User: Which surface of corrinoid adenosyltransferase from Spirochaetota does this 64-residue minibinder cover?

Target: MDFDMVTTKGGDGGKSALYSGEFFSKDDIHFRVLGDIDELNSWLGVTRQARQLDGKAGLPASMTQQLHDVQQLLYRLMSVVATLPSNVAVYATLKPLLETDVIELEHYQRAWLGATPIEARFVIPGEVNLASAQLDYARALARRCERSLVDFIRQVGGAQSNATDLYVGQKYLNRLSDYLFVLARHTEL

Starting binder: SLLEEVREALEATEDAAARGDDRAADEAIDRYWRLSARLIEAGGVNEEFRRMIRRFHETLERMQ

Computed backbone of the complex, before any changes:
Amino acid sequence: MDFDMVTTKGGDGGKSALYSGEFFSKDDIHFRVLGDIDELNSWLGVTRQARQLDGKAGLPASMTQQLHDVQQLLYRLMSVVATLPSNVAVYATLKPLLETDVIELEHYQRAWLGATPIEARFVIPGEVNLASAQLDYARALARRCERSLVDFIRQVGGAQSNATDLYVGQKYLNRLSDYLFVLARHTEL
Amino acid sequence: SLLEEVREALEATEDAAARGDDRAADEAIDRYWRLSARLIEAGGVNEEFRRMIRRFHETLERMQ
């Protein structure tokens, strides 16, 4: 990979390229939702590395693998957002978002919820441990991603050929915030 | 194996749904969830289990 492939000068003028090569303003809804997902994905990476104060791992190994699976799905969602469906050839190369991806996340949530007594009380992030604080922040980022994606769908989606992928992505982000809440409560046990 | 137990619970769900036995279906569904939770917590998710998730979802869709 050479310097020209890594460095893009198109961003210098307040514009950025989509994966399919189209340029838009940096404040365009495409780049807002992509930036939000990228931030969430980066924070999930931080969260997977969580440690307790005594240096032990902050998350069970299966939970860190599940978060990695979430990160991979989020990259697929980013590819869908970043690729105009009018670019049929490039769009056809994308791995689709499927209802089963949402159902898989729901299975993960149910598993941890069943092992987590959740009390009906006010939660203050960070009061118990670092791992739960990181998961609570990831939850907030997921909720922002959902809002950004909803706005994106309203502006540019809907009747386009990518509507199914975007709808599944929206549902996934909605479930992700619930999943992260359950994980945070589990790590406090 | 725990994966085999999940498969058996799924098959019981499918069978009960096909014959319209709501009580048996509810019991099999509960067992599927408990066993799936154990598999997921143990880190046993693989492509076979993901195919089971699709079958389970399709069965629930047909029941509703």

Advisor: It covers a helical patch centered on the target's His107, Tyr108, Ala111 and Trp112, with acidic Asp69 and Glu104 to one side and Arg110 nearby. The binder presents its second and third helices to this surface. Every structure and outcome here is computed, with no experiment behind it.

User: Taking the best binder so far as the parent each time, say whether p.Ile40Val with p.Ile53Val raises binding.

Advisor: It doesn't; predicted binding falls sharply. In the parent, binder Ile40 rests against the target's His107, Tyr108 and Ala111, and binder Ile53 against its Ile103, Glu104 and His107. The design has no reliable docked arrangement. Each valine is a carbon shorter and may leave a gap, though the effects can't be separated.

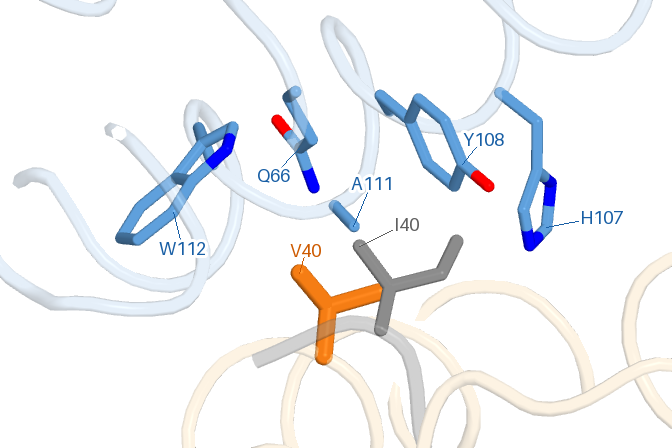
The p.Ile40Val site near target His107, Tyr108 and Ala111, with the old side chain gray, the new one orange and target residues blue. In every panel, a dashed line is a polar contact in that particular model; some don't hold up in repeat predictions, and the text doesn't count them.

User: Does p.Tyr32Phe with p.Phe56Pro weaken or strengthen binding to the target?

Advisor: It greatly weakens predicted binding, and the binder's placement becomes uncertain. Binder Tyr32 lies against target His107 and hydrogen-bonds to it, while binder Phe56 only grazes that histidine. Phenylalanine lacks the tyrosine hydroxyl, and proline tends to break helices, so either edit could be responsible.

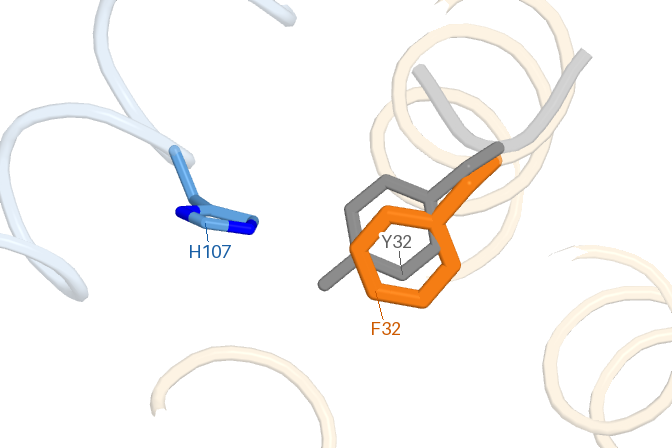
The p.Tyr32Phe edit beside target His107, overlaid on the parent's pose.

User: Does p.Ile40Gln with p.His57Ile strengthen or weaken the complex?

Advisor: It weakens the modelled complex badly, leaving no dependable pose. Glutamine puts a polar amide where binder Ile40 meets the target's rings, a plausible cost. The other edit replaces the third-helix histidine that leans on target Ile103, and may also contribute.

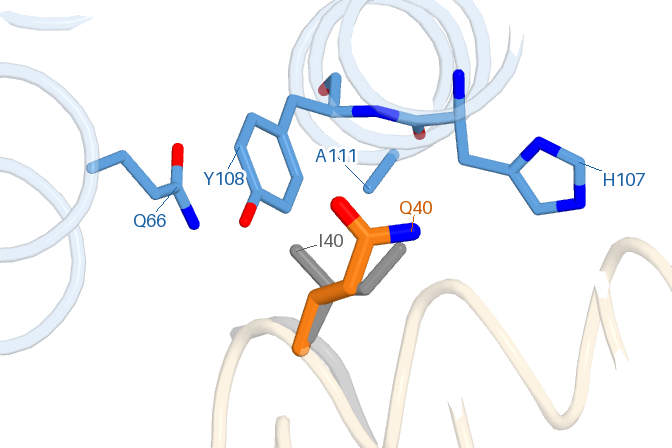
The p.Ile40Gln edit on the parent's pose, near target Gln66, His107, Tyr108 and Ala111.

User: Assess whether the design with p.Ala37Ser and p.Phe56Val is likely to gain or lose affinity.

Advisor: It is predicted to lose affinity. Binder Ala37 sits against target Ala111, whereas serine hydrogen-bonds to that residue's backbone. Binder Val56 gives up the faint touch on target His107, which binder Phe49 now meets. Binder Ile40 leaves that histidine, gaining contact with target Trp112 and a backbone hydrogen bond to target Ser62. The interface seems to shift, and the new bonds apparently don't compensate.

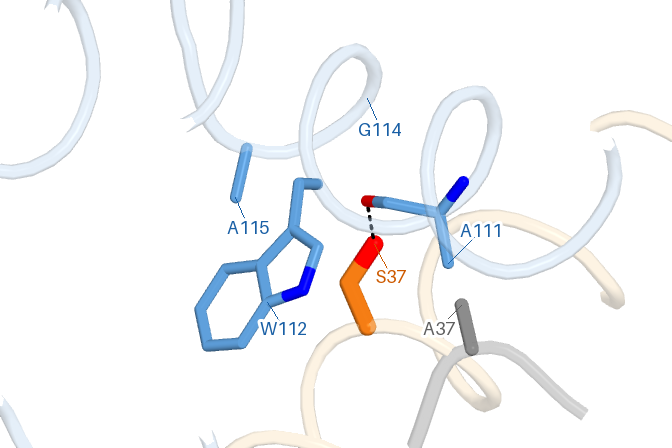
The p.Ala37Ser site with target Ala111, Trp112, Gly114 and Ala115.

User: With p.Arg50Asn, does the binder become less sticky toward the target?

Advisor: Yes, far less sticky in the prediction, with no convincing pose. Arg50, on the binder's third helix, forms salt bridges with target Asp69 and Glu104 and lies along the latter. Asparagine is short and neutral, so this lone edit suggests that the acidic patch needs reach, positive charge or both.

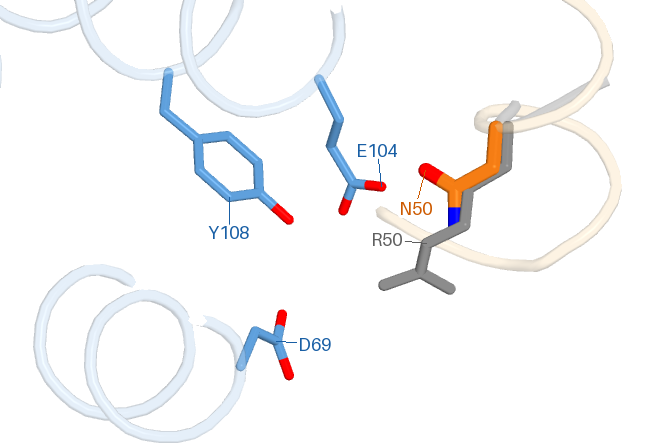
The p.Arg50Asn edit on the parent's pose, facing target Asp69, Glu104 and Tyr108.

User: Say whether p.Ala37Glu raises binding.

Advisor: It doesn't; computed binding drops steeply. The binder's new glutamate keeps alanine's contact with target Ala111 and adds a salt bridge to target Arg110, so the contacts alone don't explain the loss. Perhaps a large, charged side chain is costly where the helices approach closely.

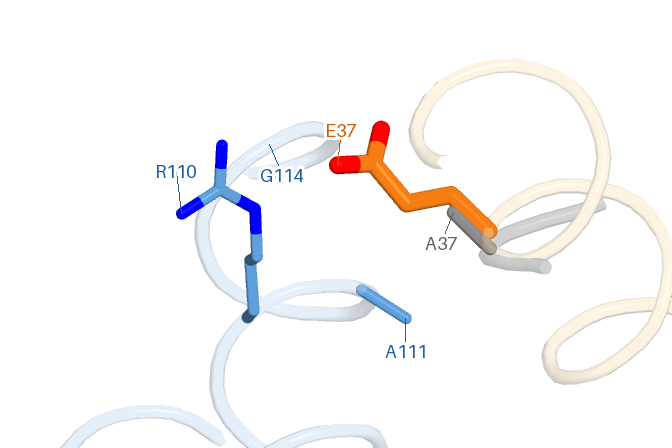
The p.Ala37Glu site with target Arg110, Ala111 and Gly114.

User: Does p.Arg34Lys weaken or strengthen binding?

Advisor: Neither; predicted binding is about steady, and the parent stays. This position on the binder's second helix makes no lasting contact with the target as arginine or lysine, and the positive charge is preserved.

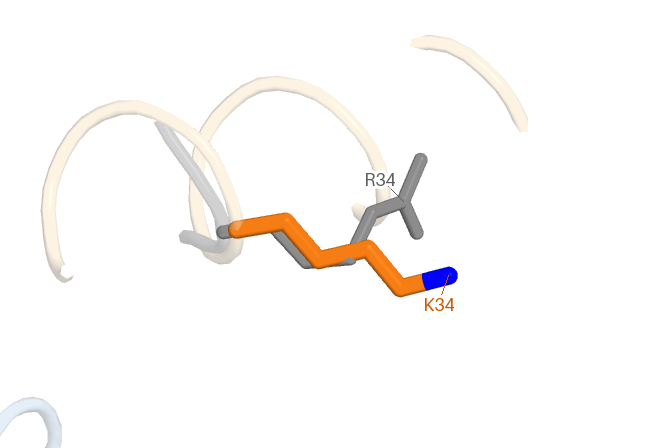
The p.Arg34Lys site, with no target residue near enough to draw.

User: Does p.Glu41Ala strengthen or weaken the complex?

Advisor: It weakens the predicted complex greatly, and no trustworthy pose remains. Binder Glu41 lies against target Trp112 and hydrogen-bonds through its backbone to target Ser62. Alanine has the same backbone, so the likelier problem is losing the side chain that covers the tryptophan.

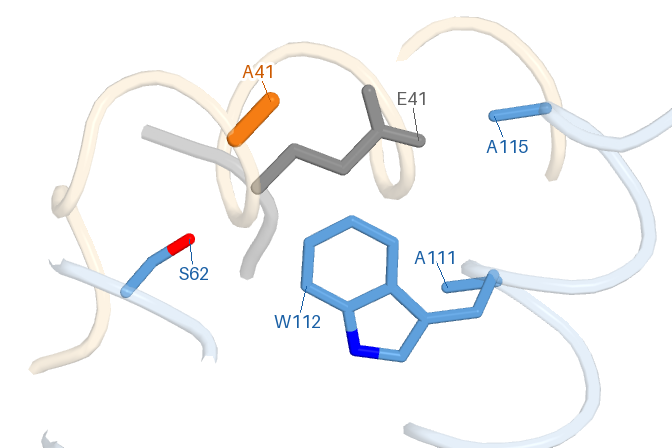
The p.Glu41Ala site with target Ser62, Ala111, Trp112 and Ala115.

User: Assess whether p.Trp33Asp with p.Ile53Asn is likely to gain or lose affinity.

Advisor: It is expected to lose a great deal, and the model can't place the binder with confidence. Binder Trp33 spreads over target His107 and Arg110, while binder Ile53 meets the same histidine and its neighbors. Small polar replacements probably strip away much of this nonpolar cover, though neither is tested alone.

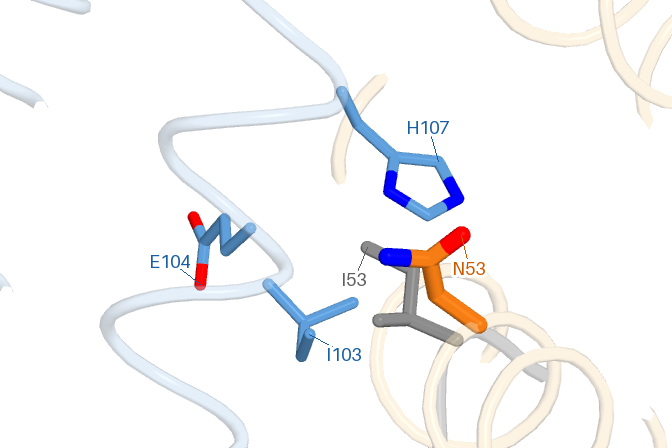
The p.Ile53Asn edit on the parent's pose, near target Ile103, Glu104 and His107.

User: With p.Asp30Glu and p.Glu41Ile, does the binder become less sticky?

Advisor: No, it is predicted to become stickier, and this design becomes the parent. Binder position 30 has no stable target contact before or after. Binder Ile41 keeps the backbone bond to target Ser62 and the contact with Trp112, and also reaches target Ala111. A nonpolar side chain plausibly suits that surface better than a carboxylate, but the gain belongs to the pair.

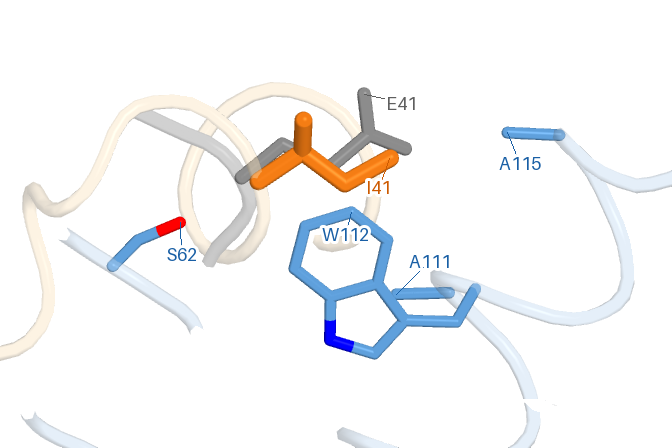
The p.Glu41Ile site with target Ser62, Ala111, Trp112 and Ala115.

User: Say whether p.Ile40Asn with p.Val45Ile raises binding.

Advisor: It doesn't; modelled binding is much lower. Binder Asn40 hydrogen-bonds to target Gln66 and, through its backbone, Ser62. It still touches target Ala111 but abandons His107 and Tyr108. In the binder's loop, Ile45 settles against target Tyr108, which valine only brushed along with Glu104. Binder Ile41 trades target Ala111 for Ala115, and the salt bridge to target Glu104 passes from binder Arg50 to Arg54. The new contacts seem a poor exchange for the original fit.

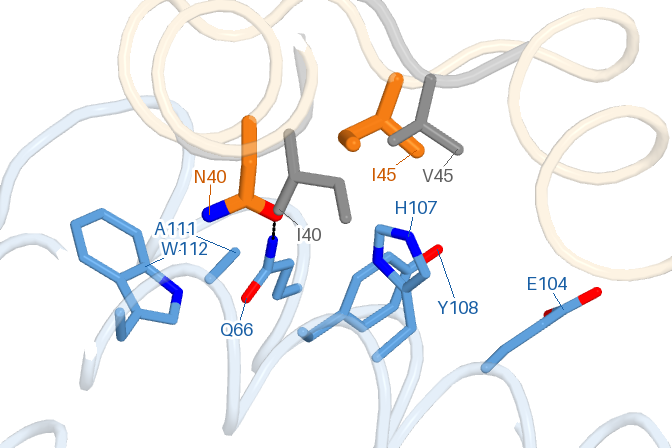
The p.Ile40Asn and p.Val45Ile sites with target Gln66, Glu104, His107, Tyr108 and Ala111.

User: On this parent, does p.Arg34Lys weaken or strengthen binding?

Advisor: It strengthens predicted binding, and the design becomes the parent, carrying p.Asp30Glu and p.Glu41Ile along. Binder position 34 again has no persistent target contact with either side chain. The contacts don't explain why an edit that was neutral earlier helps here.

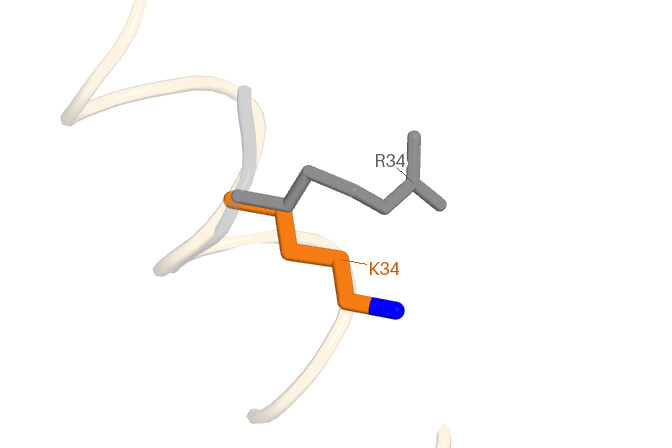
The p.Arg34Lys site in this design, with no target residue within drawing range.

User: Does p.Arg51Ser strengthen or weaken the complex?

Advisor: It does neither to any clear degree in the prediction, so the parent is kept. Unlike its neighbor Arg50, binder Arg51 has no steady partner on the target, and nor does serine. Its charge appears dispensable.

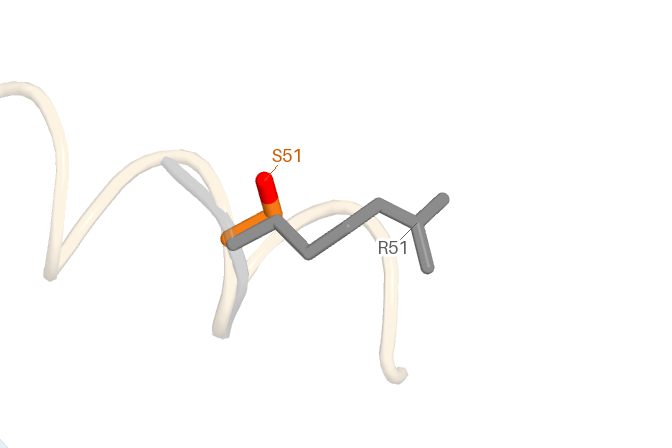
The p.Arg51Ser site, with no target residue close enough to show.

User: Assess whether p.Ile40Leu with p.Ile53Arg is likely to gain or lose affinity.

Advisor: A large loss is predicted, with no credible pose. In this parent, binder Ile40 has a backbone hydrogen bond to target Gln66 as well as its fit against His107, Tyr108 and Ala111. Leucine is similarly nonpolar but branches differently, while arginine brings length and charge to binder Ile53's place beside target Ile103. Either could spoil the fit.

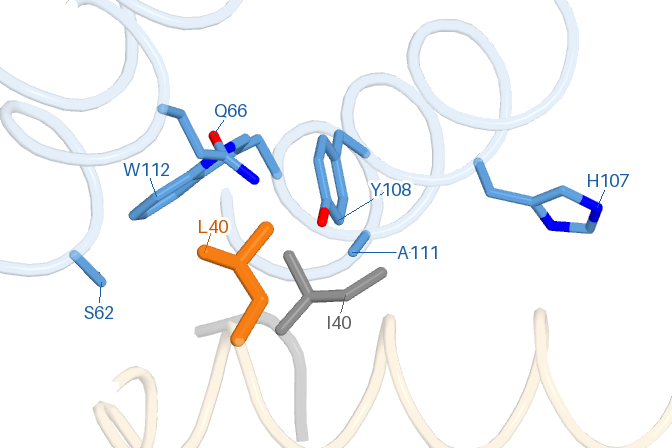
The p.Ile40Leu site with target Gln66, His107, Tyr108, Ala111 and Trp112.

User: With p.Ala42Ile, does the binder become less sticky?

Advisor: Yes, much less sticky by computation. Binder position 42, late in the second helix, only skims target Ser62 with either side chain, yet binder Ile53 loses contact with target Ile103. The added bulk may disturb how the binder's own helices sit, an indirect effect that the contacts only hint at.

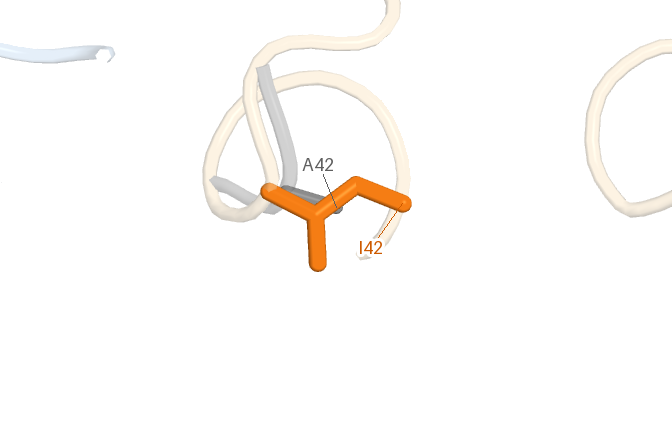
The p.Ala42Ile site, with no target residue near enough to appear.

User: Say whether p.Trp33Gln with p.His57Trp raises binding.

Advisor: It doesn't; it lowers predicted binding. Binder Gln33 keeps tryptophan's contact with target Arg110 but loses His107. Binder Trp57 extends beyond target Ile103 to Glu99 and Thr100, and binder Phe56 moves against target His107. Extra contact at the edge may not repay the loss of a central ring, although neither edit is isolated.

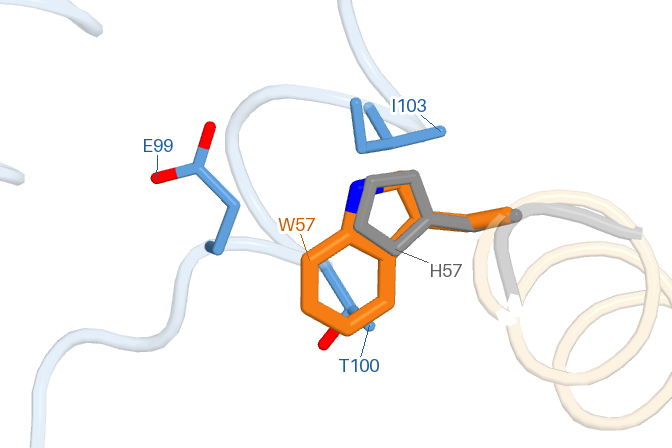
The p.His57Trp site with target Glu99, Thr100 and Ile103.

User: Does p.Ala37Val with p.Ile53Met weaken or strengthen binding?

Advisor: It weakens expected binding severely, and the docking becomes unreliable. Valine may crowd target Ala111 where binder Ala37 fits, and flexible methionine may not match binder Ile53's shape against target Ile103, Glu104 and His107. Keeping both positions nonpolar is apparently not enough.

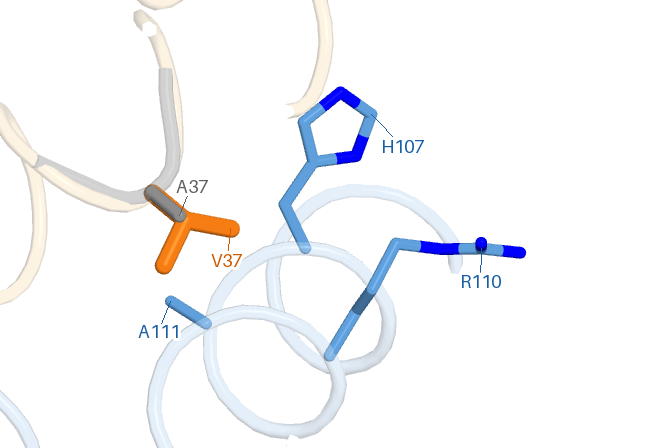
The p.Ala37Val edit on the parent's pose, near target His107, Arg110 and Ala111.

User: Which design is best overall?

Advisor: The one carrying p.Asp30Glu, p.Arg34Lys and p.Glu41Ile. It is predicted to bind far better than the starting binder, with a confidently modelled interface.

Final binder: SLLEEVREALEATEDAAARGDDRAADEAIERYWKLSARLIIAGGVNEEFRRMIRRFHETLERMQ

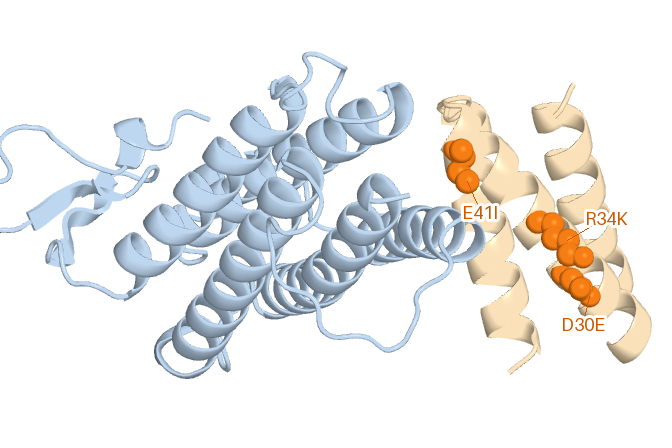
The whole final complex, with the target pale blue, the binder pale orange and the side chains changed by p.Asp30Glu, p.Arg34Lys and p.Glu41Ile as orange spheres.

User: What does this target want from a binder?

Advisor: The predictions favor close, largely nonpolar cover around the target's His107, Tyr108, Ala111 and Trp112. On the binder, that means aromatic Tyr32 and Trp33 at the histidine, isoleucines at 40 and 53, a small alanine at 37, and a substantial side chain at 41, with isoleucine in the best design. Binder Arg50 supplies a long positive side chain for target Asp69 and Glu104, while binder Arg54 and His57 line the edge at target Thr100 and Ile103. The evidence for binder positions 32, 33, 40, 53 and 57 comes only from paired edits, and position 54 is untested.

Away from the contacts, binder position 51 tolerates serine, and the best design has Glu30 and Lys34 for reasons that remain unclear. The predictions argue against shortening binder residue 41 to alanine or 50 to asparagine, enlarging 37 or 42, and trading central nonpolar contacts for polar ones, even when a new hydrogen bond or salt bridge appears.